# Designing a minibinder for a Bacteroidales acyltransferase

The binder covers a face of this Bacteroidales acyltransferase made of short strands and the loops between them. Small residues, chiefly glycine and serine, fill the middle, with an exposed tryptophan beside them and positively charged side chains at either end.

Target sequence: MGDIIIGDYTHVTSRVKLVGPVTLGNYVTIGSGAQITGLTHNYMDINRPIAKQGVTPNRTVVEDDVWIGGNSCINQGITIGTHCIIASGSVVTKSVPPYSVVGGNPARILKQYDFDKKEWVKVQKK

Starting binder, 91 residues: MKSKKEIIEEGIGYMDRFMRREYELLMQLLEESDEDYDEVIEQTKKALKQEVKDDSALYYKILKEQGIDVSKEEFDKMVEDIMGDFLKELN

In silico complex, binder last:
């Protein structure tokens, strides 16, 4: 359906589903059963079955040094920044900035690294 | 030369180490006393238990397809012996 690009030292474990277009950087670890998708089905025409309206590609990019927990789902068009941790079972619907920990369904940012304080700090739920 | 039992246990051991590391990476950063994280932590534990169940089932199927003579009961005991303590932590 679309291309899959995988960098060096990246581990794609069992039952992982990659539906291109998807780019995985270097040192990415993807836990078992995770799904990363770079496309979605079109659905706006109410006069045709969804399955017959085709797909729209929107590349998903996982940057270097990311850990994606098992059974997570990464939606199309997502960029996950470098050095992020995605908790197992998360549903990631928005791009994730670098140096973040996210979790939940839908996923929210739980912690980020603060380079001034040199520590991981809690990100308050809005 | 490794026995069949040793080969099977190595695969389960890899599963155990991988999933423990996944849990530990998250829990190093989340304070369990902070109730704001409770829902995410419980979702993570549930997802990890399901991951163990699904990976174990796939591994057993692969072993049988490769002609390795192990009963389901023997295999399940090996999983419990190796991963049981981790699975209790997820409850």
């Amino acid at each position: 359906m679309g291309d899959i690009i995988i960098g060096d030292y990246t581990h794609v474990t069992s039952r992982v589903k990659l539906v291109g277009p998807v780019t995985l950087g270097n040192y990415v670890t993807i836990g078992s059963g995770a799904q990363i998708t770079g496309l979605t089905h079109n659905y706006m025409d109410i006069n045709r079955p969804i399955a017959k309206q085709g797909v729209t590609p929107n590349r998903t990019v996982v940057e270097d040094d990311v850990w994606i927990g098992g059974n997570s789902c990464i939606n199309q068009g997502i960029t996950i920044g470098t050095h992020c941790i995605i908790a197992s079972g998360s549903v990631v619907t928005k791009s994730v900035p670098p140096y973040s920990v996210v979790g939940g369904n839908p996923a929210r940012i739980l912690k980020q690294y603060d380079f001034d304080k040199k520590e991981w700090v809690k990100v308050q739920k809005k | 030369m490794k026995s069949k039992k040793e080969i099977i246990e190595e695969g389960i051991g890899y599963m155990d180490r991988f999933m423990r590391r996944e849990y530990e990476l998250l829990m190093q950063l989340l304070e369990e006393s902070d109730e704001d994280y409770d829902e995410v932590i419980e979702q993570t534990k549930k997802a990890l238990k399901q991951e163990v169940k699904d990976d174990s089932a796939l591994y057993y199927k692969i072993l049988k397809e490769q002609g390795i003579d192990v009963s389901k009961e023997e295999f399940d005991k090996m999983v419990e012996d190796i991963m049981g303590d981790f699975l209790k932590e997820l409850n």

All structures and binding effects here are model predictions, and none is an experimental finding. The binder meets the target through its first two helices and their connecting loop. Each round makes one or two changes to the parent, the best design so far.

## 1. A47N and D55T

In helix 2, binder A47 touches target S88 and hydrogen-bonds through its backbone to target N71. Binder D55 hydrogen-bonds to target S14 and S32 and forms a salt bridge with target R15. With A47N and D55T, does the variant or the parent bind more strongly in the model?

The parent is predicted to bind more strongly. N47 touches target S88 and G89 but loses the backbone bond. T55 makes only a hydrogen bond to target R15, and binder D54 loses its salt bridge too. The weakened polar network is a likely cause, though either change could contribute.

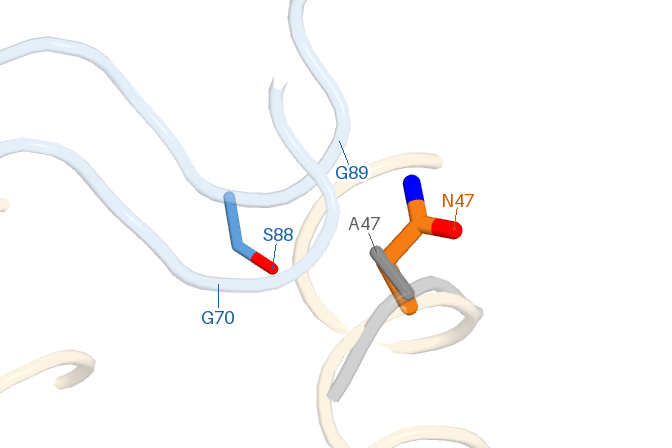
A47N near target G70, S88 and G89, with the old side chain gray, the new one orange and target residues blue. The close-ups each come from a single predicted structure, whose polar contacts are dashed; the text counts only contacts that most of the models share.

## 2. A47F and D55Y

Aromatic rings now replace the same small alanine and charged aspartate. Do A47F and D55Y raise predicted affinity?

No, predicted affinity falls sharply, and the model cannot place the binder reliably. With no contacts to inspect, crowding and lost charge are only possible explanations.

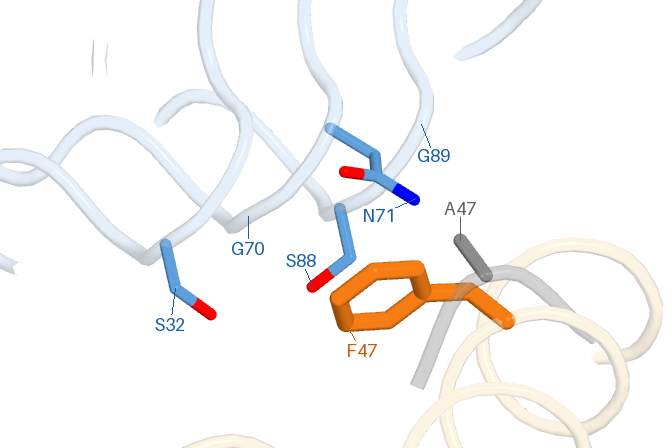
A47F near target S32, G70, N71, S88 and G89.

## 3. L25I and F75Y

Binder L25 in helix 1 rests against target W67, while F75 in helix 3 has no lasting contact with the target. How do L25I and F75Y alter modelled recognition?

It is essentially unchanged. I25 keeps target W67 and also reaches I85, and Y75 stays out of the interface. One branched hydrocarbon seems to serve about as well as another here.

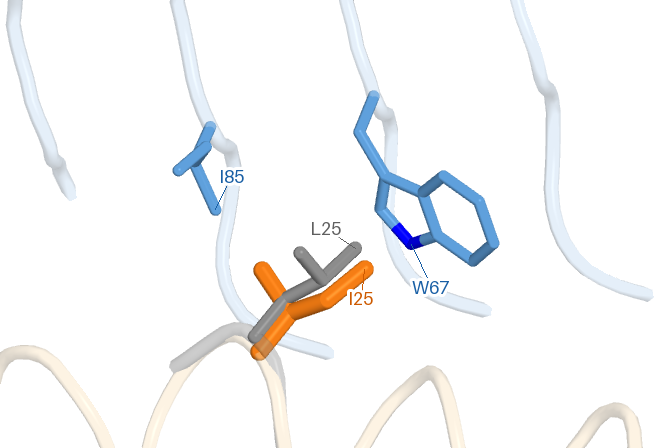
L25I beside target W67 and I85.

## 4. E22M and L26E

In helix 1, binder E22 lies against target W67 and hydrogen-bonds to the backbone of G70. Binder L26 touches target A87. Which is predicted to bind better, the parent or the variant with E22M and L26E?

The parent, by a wide margin. M22 touches target W67 and G69 but loses the hydrogen bond. E26 gains hydrogen bonds to target S88, while binder F18 loses target T29, G31 and W67. The new bonds may not repay the cost of burying a charge and loosening helix 1, although the two changes cannot be separated.

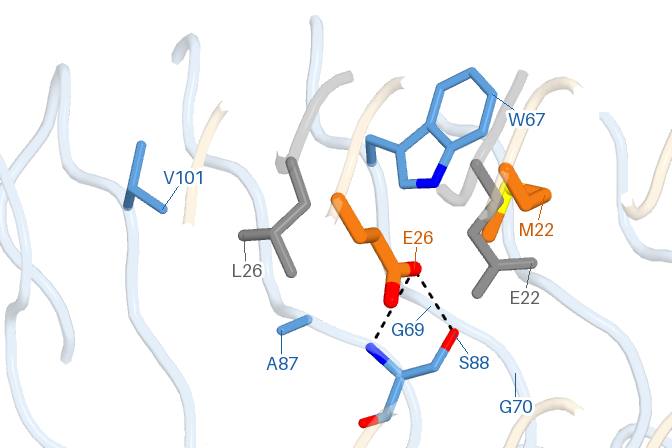
E22M and L26E near target W67, G69, G70, A87, S88 and V101.

## 5. E22Q and Y37N

Binder E22 contacts target W67 and G70, and Y37 in helix 2 lies against target L110 and K122. Are E22Q and Y37N together a predicted gain in affinity?

No, the model shows a large loss. Q22 hydrogen-bonds to target W67 but no longer to G70. N37 trades the ring's packing for a hydrogen bond to target R108, and binder F18 loses target T13, T29 and G31. Either change could be responsible.

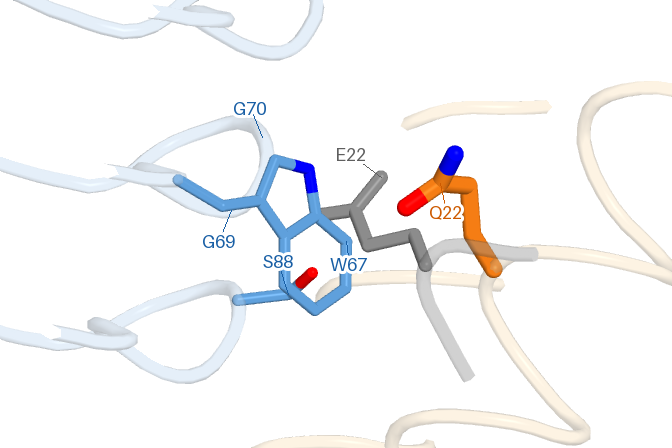
E22Q near target W67, G69, G70 and S88.

## 6. T44F

Binder T44 in helix 2 only grazes target A87 and S88. What does T44F do to predicted recognition?

It worsens. F44 makes fuller contact with both residues, so the contacts do not explain the loss. The space may be too shallow to hold a ring comfortably.

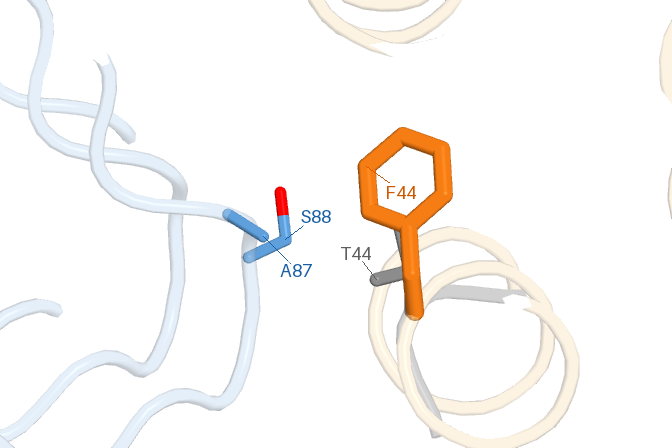
T44F beside target A87 and S88.

## 7. L48F

One helical turn along, binder L48 touches target S88. How does L48F rank against the parent in predicted binding?

The parent comes out stronger. F48 still touches only target S88, while binder F18 loses target T13, T29 and G31. The larger side chain may shift how the helices sit on the target.

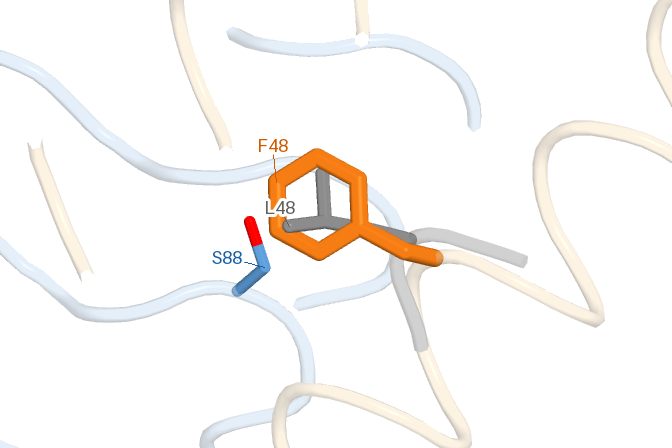
L48F beside target S88.

## 8. L26I

Binder L26 contacts target A87. Does its isomer, introduced by L26I, increase predicted affinity?

Yes, predicted affinity improves, and this variant becomes the parent. I26 touches both target A87 and S88. Binder E22 gains a hydrogen bond to target W67 and binder Y37 reaches target K111, although binder L29 loses target V101. Branching closer to the backbone probably fits this shallow spot better while keeping it nonpolar.

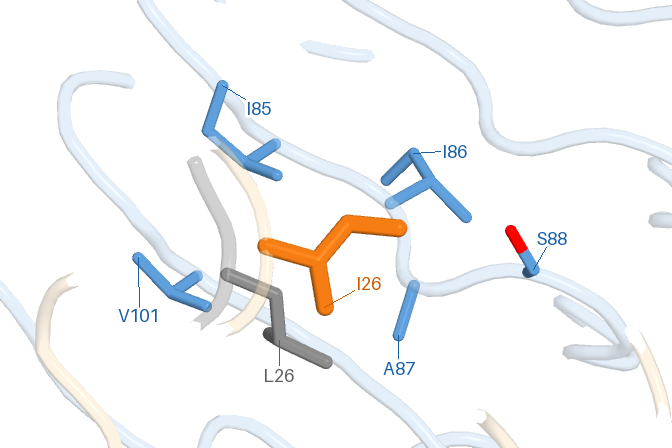
L26I near target I85, I86, A87, S88 and V101.

## 9. E51M and K77A

Binder E51 in helix 2 touches target S32 and hydrogen-bonds to its backbone. K77 in helix 3 makes no persistent target contact. How do E51M and K77A affect recognition in the model?

Predicted recognition improves, and both changes join L26I in the parent. M51 lies against target G70 and N71, binder E22 gains a hydrogen bond to target S88, and A77 remains outside the interface. A flexible, uncharged methionine may settle against this loop more easily than glutamate, but neither change is tested alone.

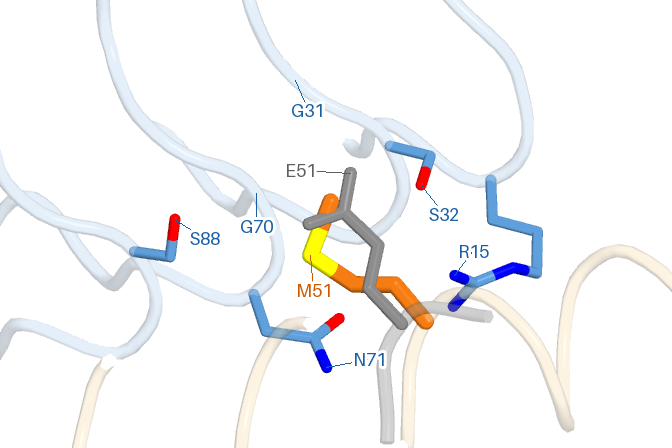
E51M near target R15, G31, S32, G70, N71 and S88.

## 10. I12V

Binder I12 in helix 1 does not consistently touch the target. Is the I12V variant or the parent predicted to bind more strongly?

Neither, as they look equivalent. V12 is also out of contact, so trimming it probably leaves the interface alone. The parent stays.

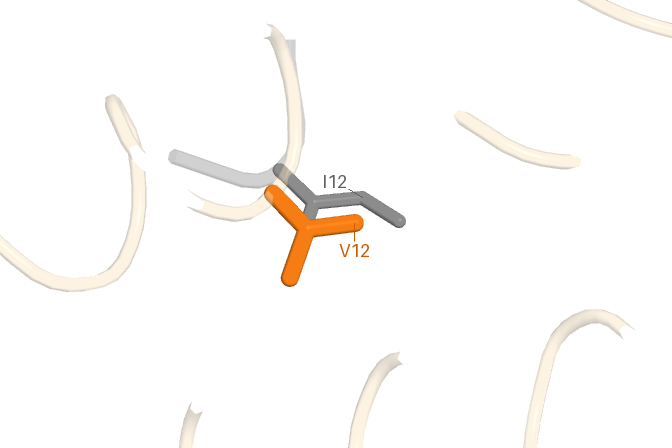
I12V, with no target residue close enough to draw.

## 11. E89L

Binder E89 lies in helix 3, outside the interface. Does E89L bring a predicted gain in affinity?

No, predicted affinity is about the same. L89 finds no target partner for its hydrophobic surface.

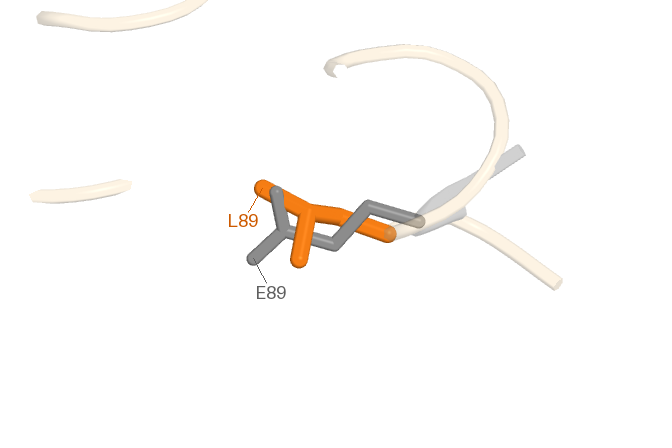
E89L, with no target residue near enough to show.

## 12. D54H

Binder D54 in helix 2 touches target R15 and forms a salt bridge with it. How does D54H alter predicted recognition?

It hardly changes. H54 stays against target R15 without the salt bridge. That bridge seems dispensable, perhaps because binder D55 still pairs with the arginine.

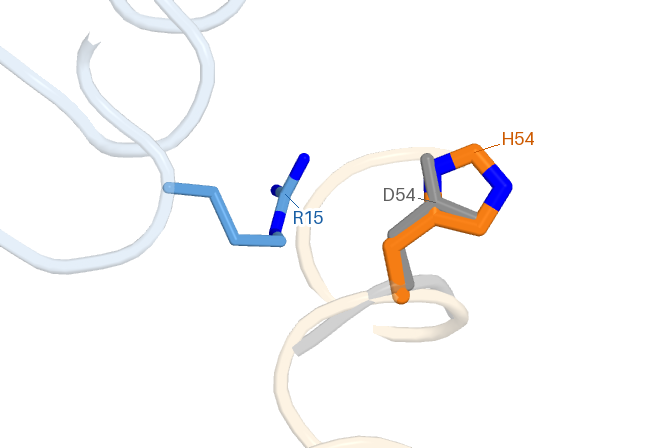
D54H beside target R15.

## 13. L29A

At the end of helix 1, binder L29 touches target W120 and hydrogen-bonds through its backbone to K111. Which does the model favor, L29A or the parent?

The two look equivalent. A29 keeps the backbone bond and touches target V101 instead of W120, while binder E31 loses its salt bridge to target K111. Side-chain bulk seems to matter little here.

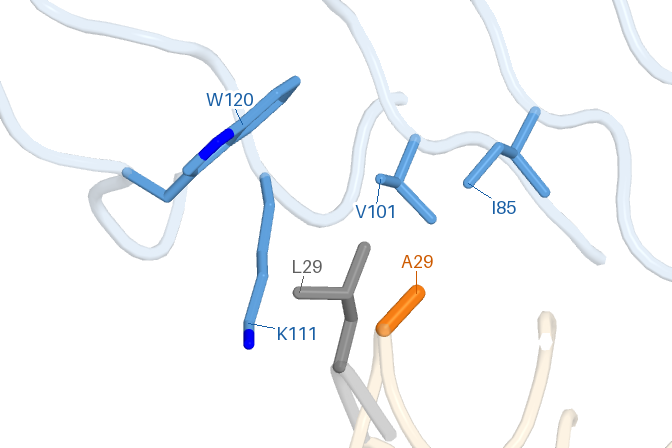
L29A near target I85, V101, K111 and W120.

## 14. E24N

Binder E24 sits in helix 1 without a stable target contact. Does E24N improve predicted affinity?

No, it stays about level. N24 has no target partner either, which probably explains why the lost charge matters so little.

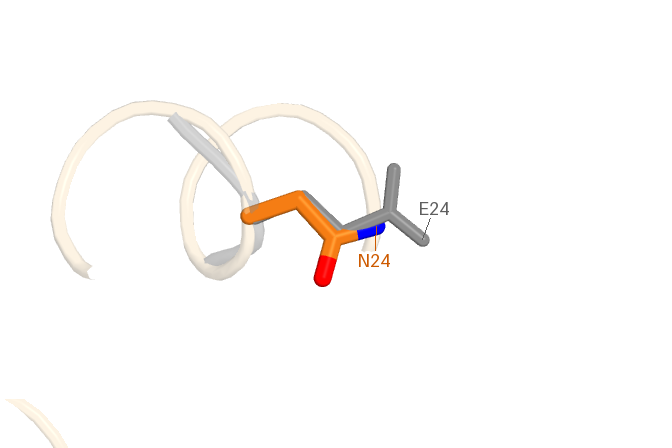
E24N, with no target residue within drawing range.

## 15. L29W

The parent still has L29, contacting target K111 and W120. What does the much larger side chain of L29W do to modelled recognition?

Recognition is essentially unchanged. W29 touches target I85, V101, K111 and W120 and keeps the backbone bond, while binder L30 loses target L110. Alanine, leucine and tryptophan all fare alike, suggesting that this position contributes mainly through its backbone.

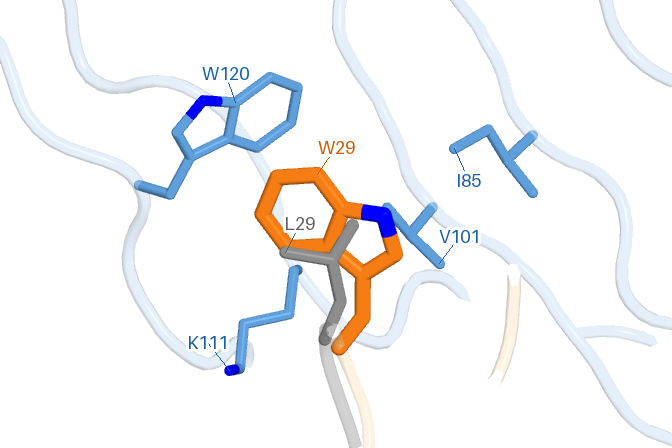
L29W near target I85, V101, K111 and W120.

## 16. Y37H

Binder Y37 now lies against target L110, K111 and K122. Is Y37H or the parent expected to bind more strongly?

The parent is predicted to be stronger. H37 keeps those neighbors and adds a hydrogen bond to the backbone of target L110. However, binder D36 loses its packing and salt bridge with target K122, and binder I26 loses target S88. Tyrosine's larger ring may support this region better, which would also fit the result with asparagine in round 5.

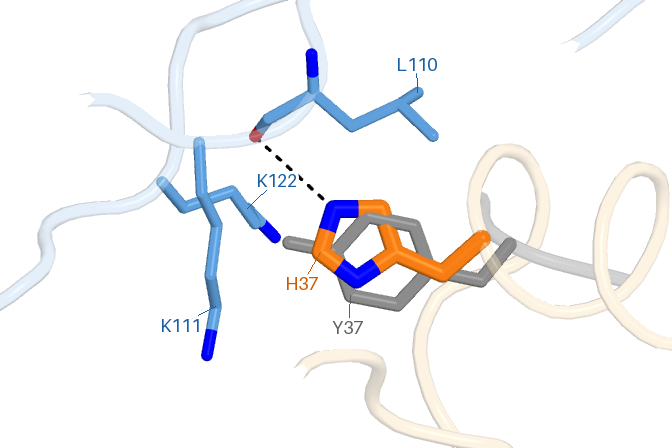
Y37H beside target L110, K111 and K122.

## 17. F18Y and L25N

In helix 1, binder F18 covers target T13, T29, G31 and W67, and binder L25 now touches target W67 and I85. Do F18Y and L25N increase predicted affinity?

No, they reduce it in the model. Y18 loses target T29, and N25 only brushes target W67 and I85. Binder E22 also loses its hydrogen bond to target W67, and binder I26 loses target S88. Added polarity probably suits this hydrophobic patch poorly, though the share of each change is unknown.

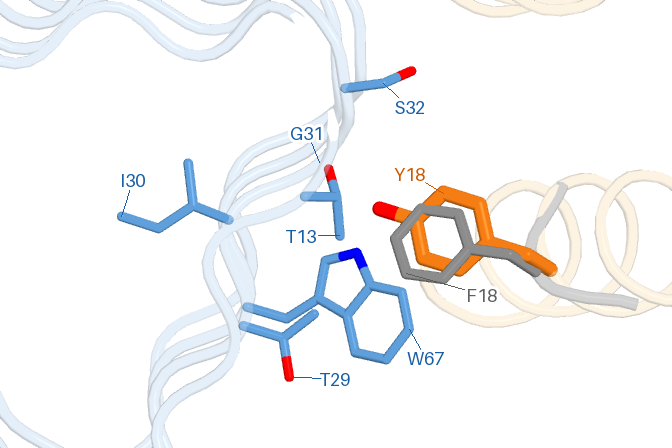
F18Y near target T13, T29, I30, G31, S32 and W67.

## What this target wants from a binder

The best design carries L26I, E51M and K77A. It is predicted to bind far better than the starting design, and its interface is modelled with confidence.

Final sequence: MKSKKEIIEEGIGYMDRFMRREYELIMQLLEESDEDYDEVIEQTKKALKQMVKDDSALYYKILKEQGIDVSKEEFDAMVEDIMGDFLKELN

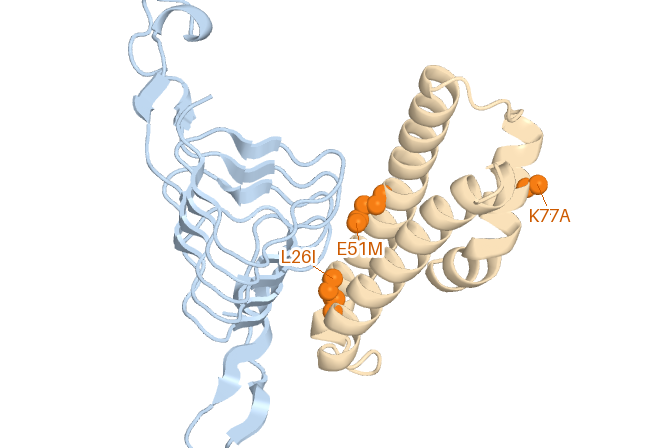
The final complex, with the target pale blue, the binder pale orange and side chains that differ from the start as orange spheres.

On helix 1, the predictions favor a nonpolar cover for target W67 and its surroundings, with phenylalanine at binder position 18 and leucine or isoleucine at 25. Binder R21 also rests on that tryptophan, and binder E22 hydrogen-bonds to target W67, G70 and S88. The preferences at 18, 22 and 25 come from paired changes and are tentative.

In the middle, the model favors isoleucine at binder position 26 against target A87 and S88. Methionine at 51, tested only with K77A, appears to suit target G70 and N71. Nearby binder T44, A47 and L48 are best kept modest in size, since every variant with phenylalanine at one of these positions is predicted to bind worse.

At the ends, the favored design sets acids against positive charges: binder D55 meets target R15, and binder D34 and D36 meet target K122, with D36 also reaching R108. Tyrosine is preferred at binder position 37, beside target L110. Binder positions 29 and 54 tolerate the changes tried, as do 12, 24 and 89 outside the interface.

Overall, the predictions argue against crowding the loop around target S88, making the hydrophobic contacts polar, or gaining a local contact at the cost of established ones elsewhere.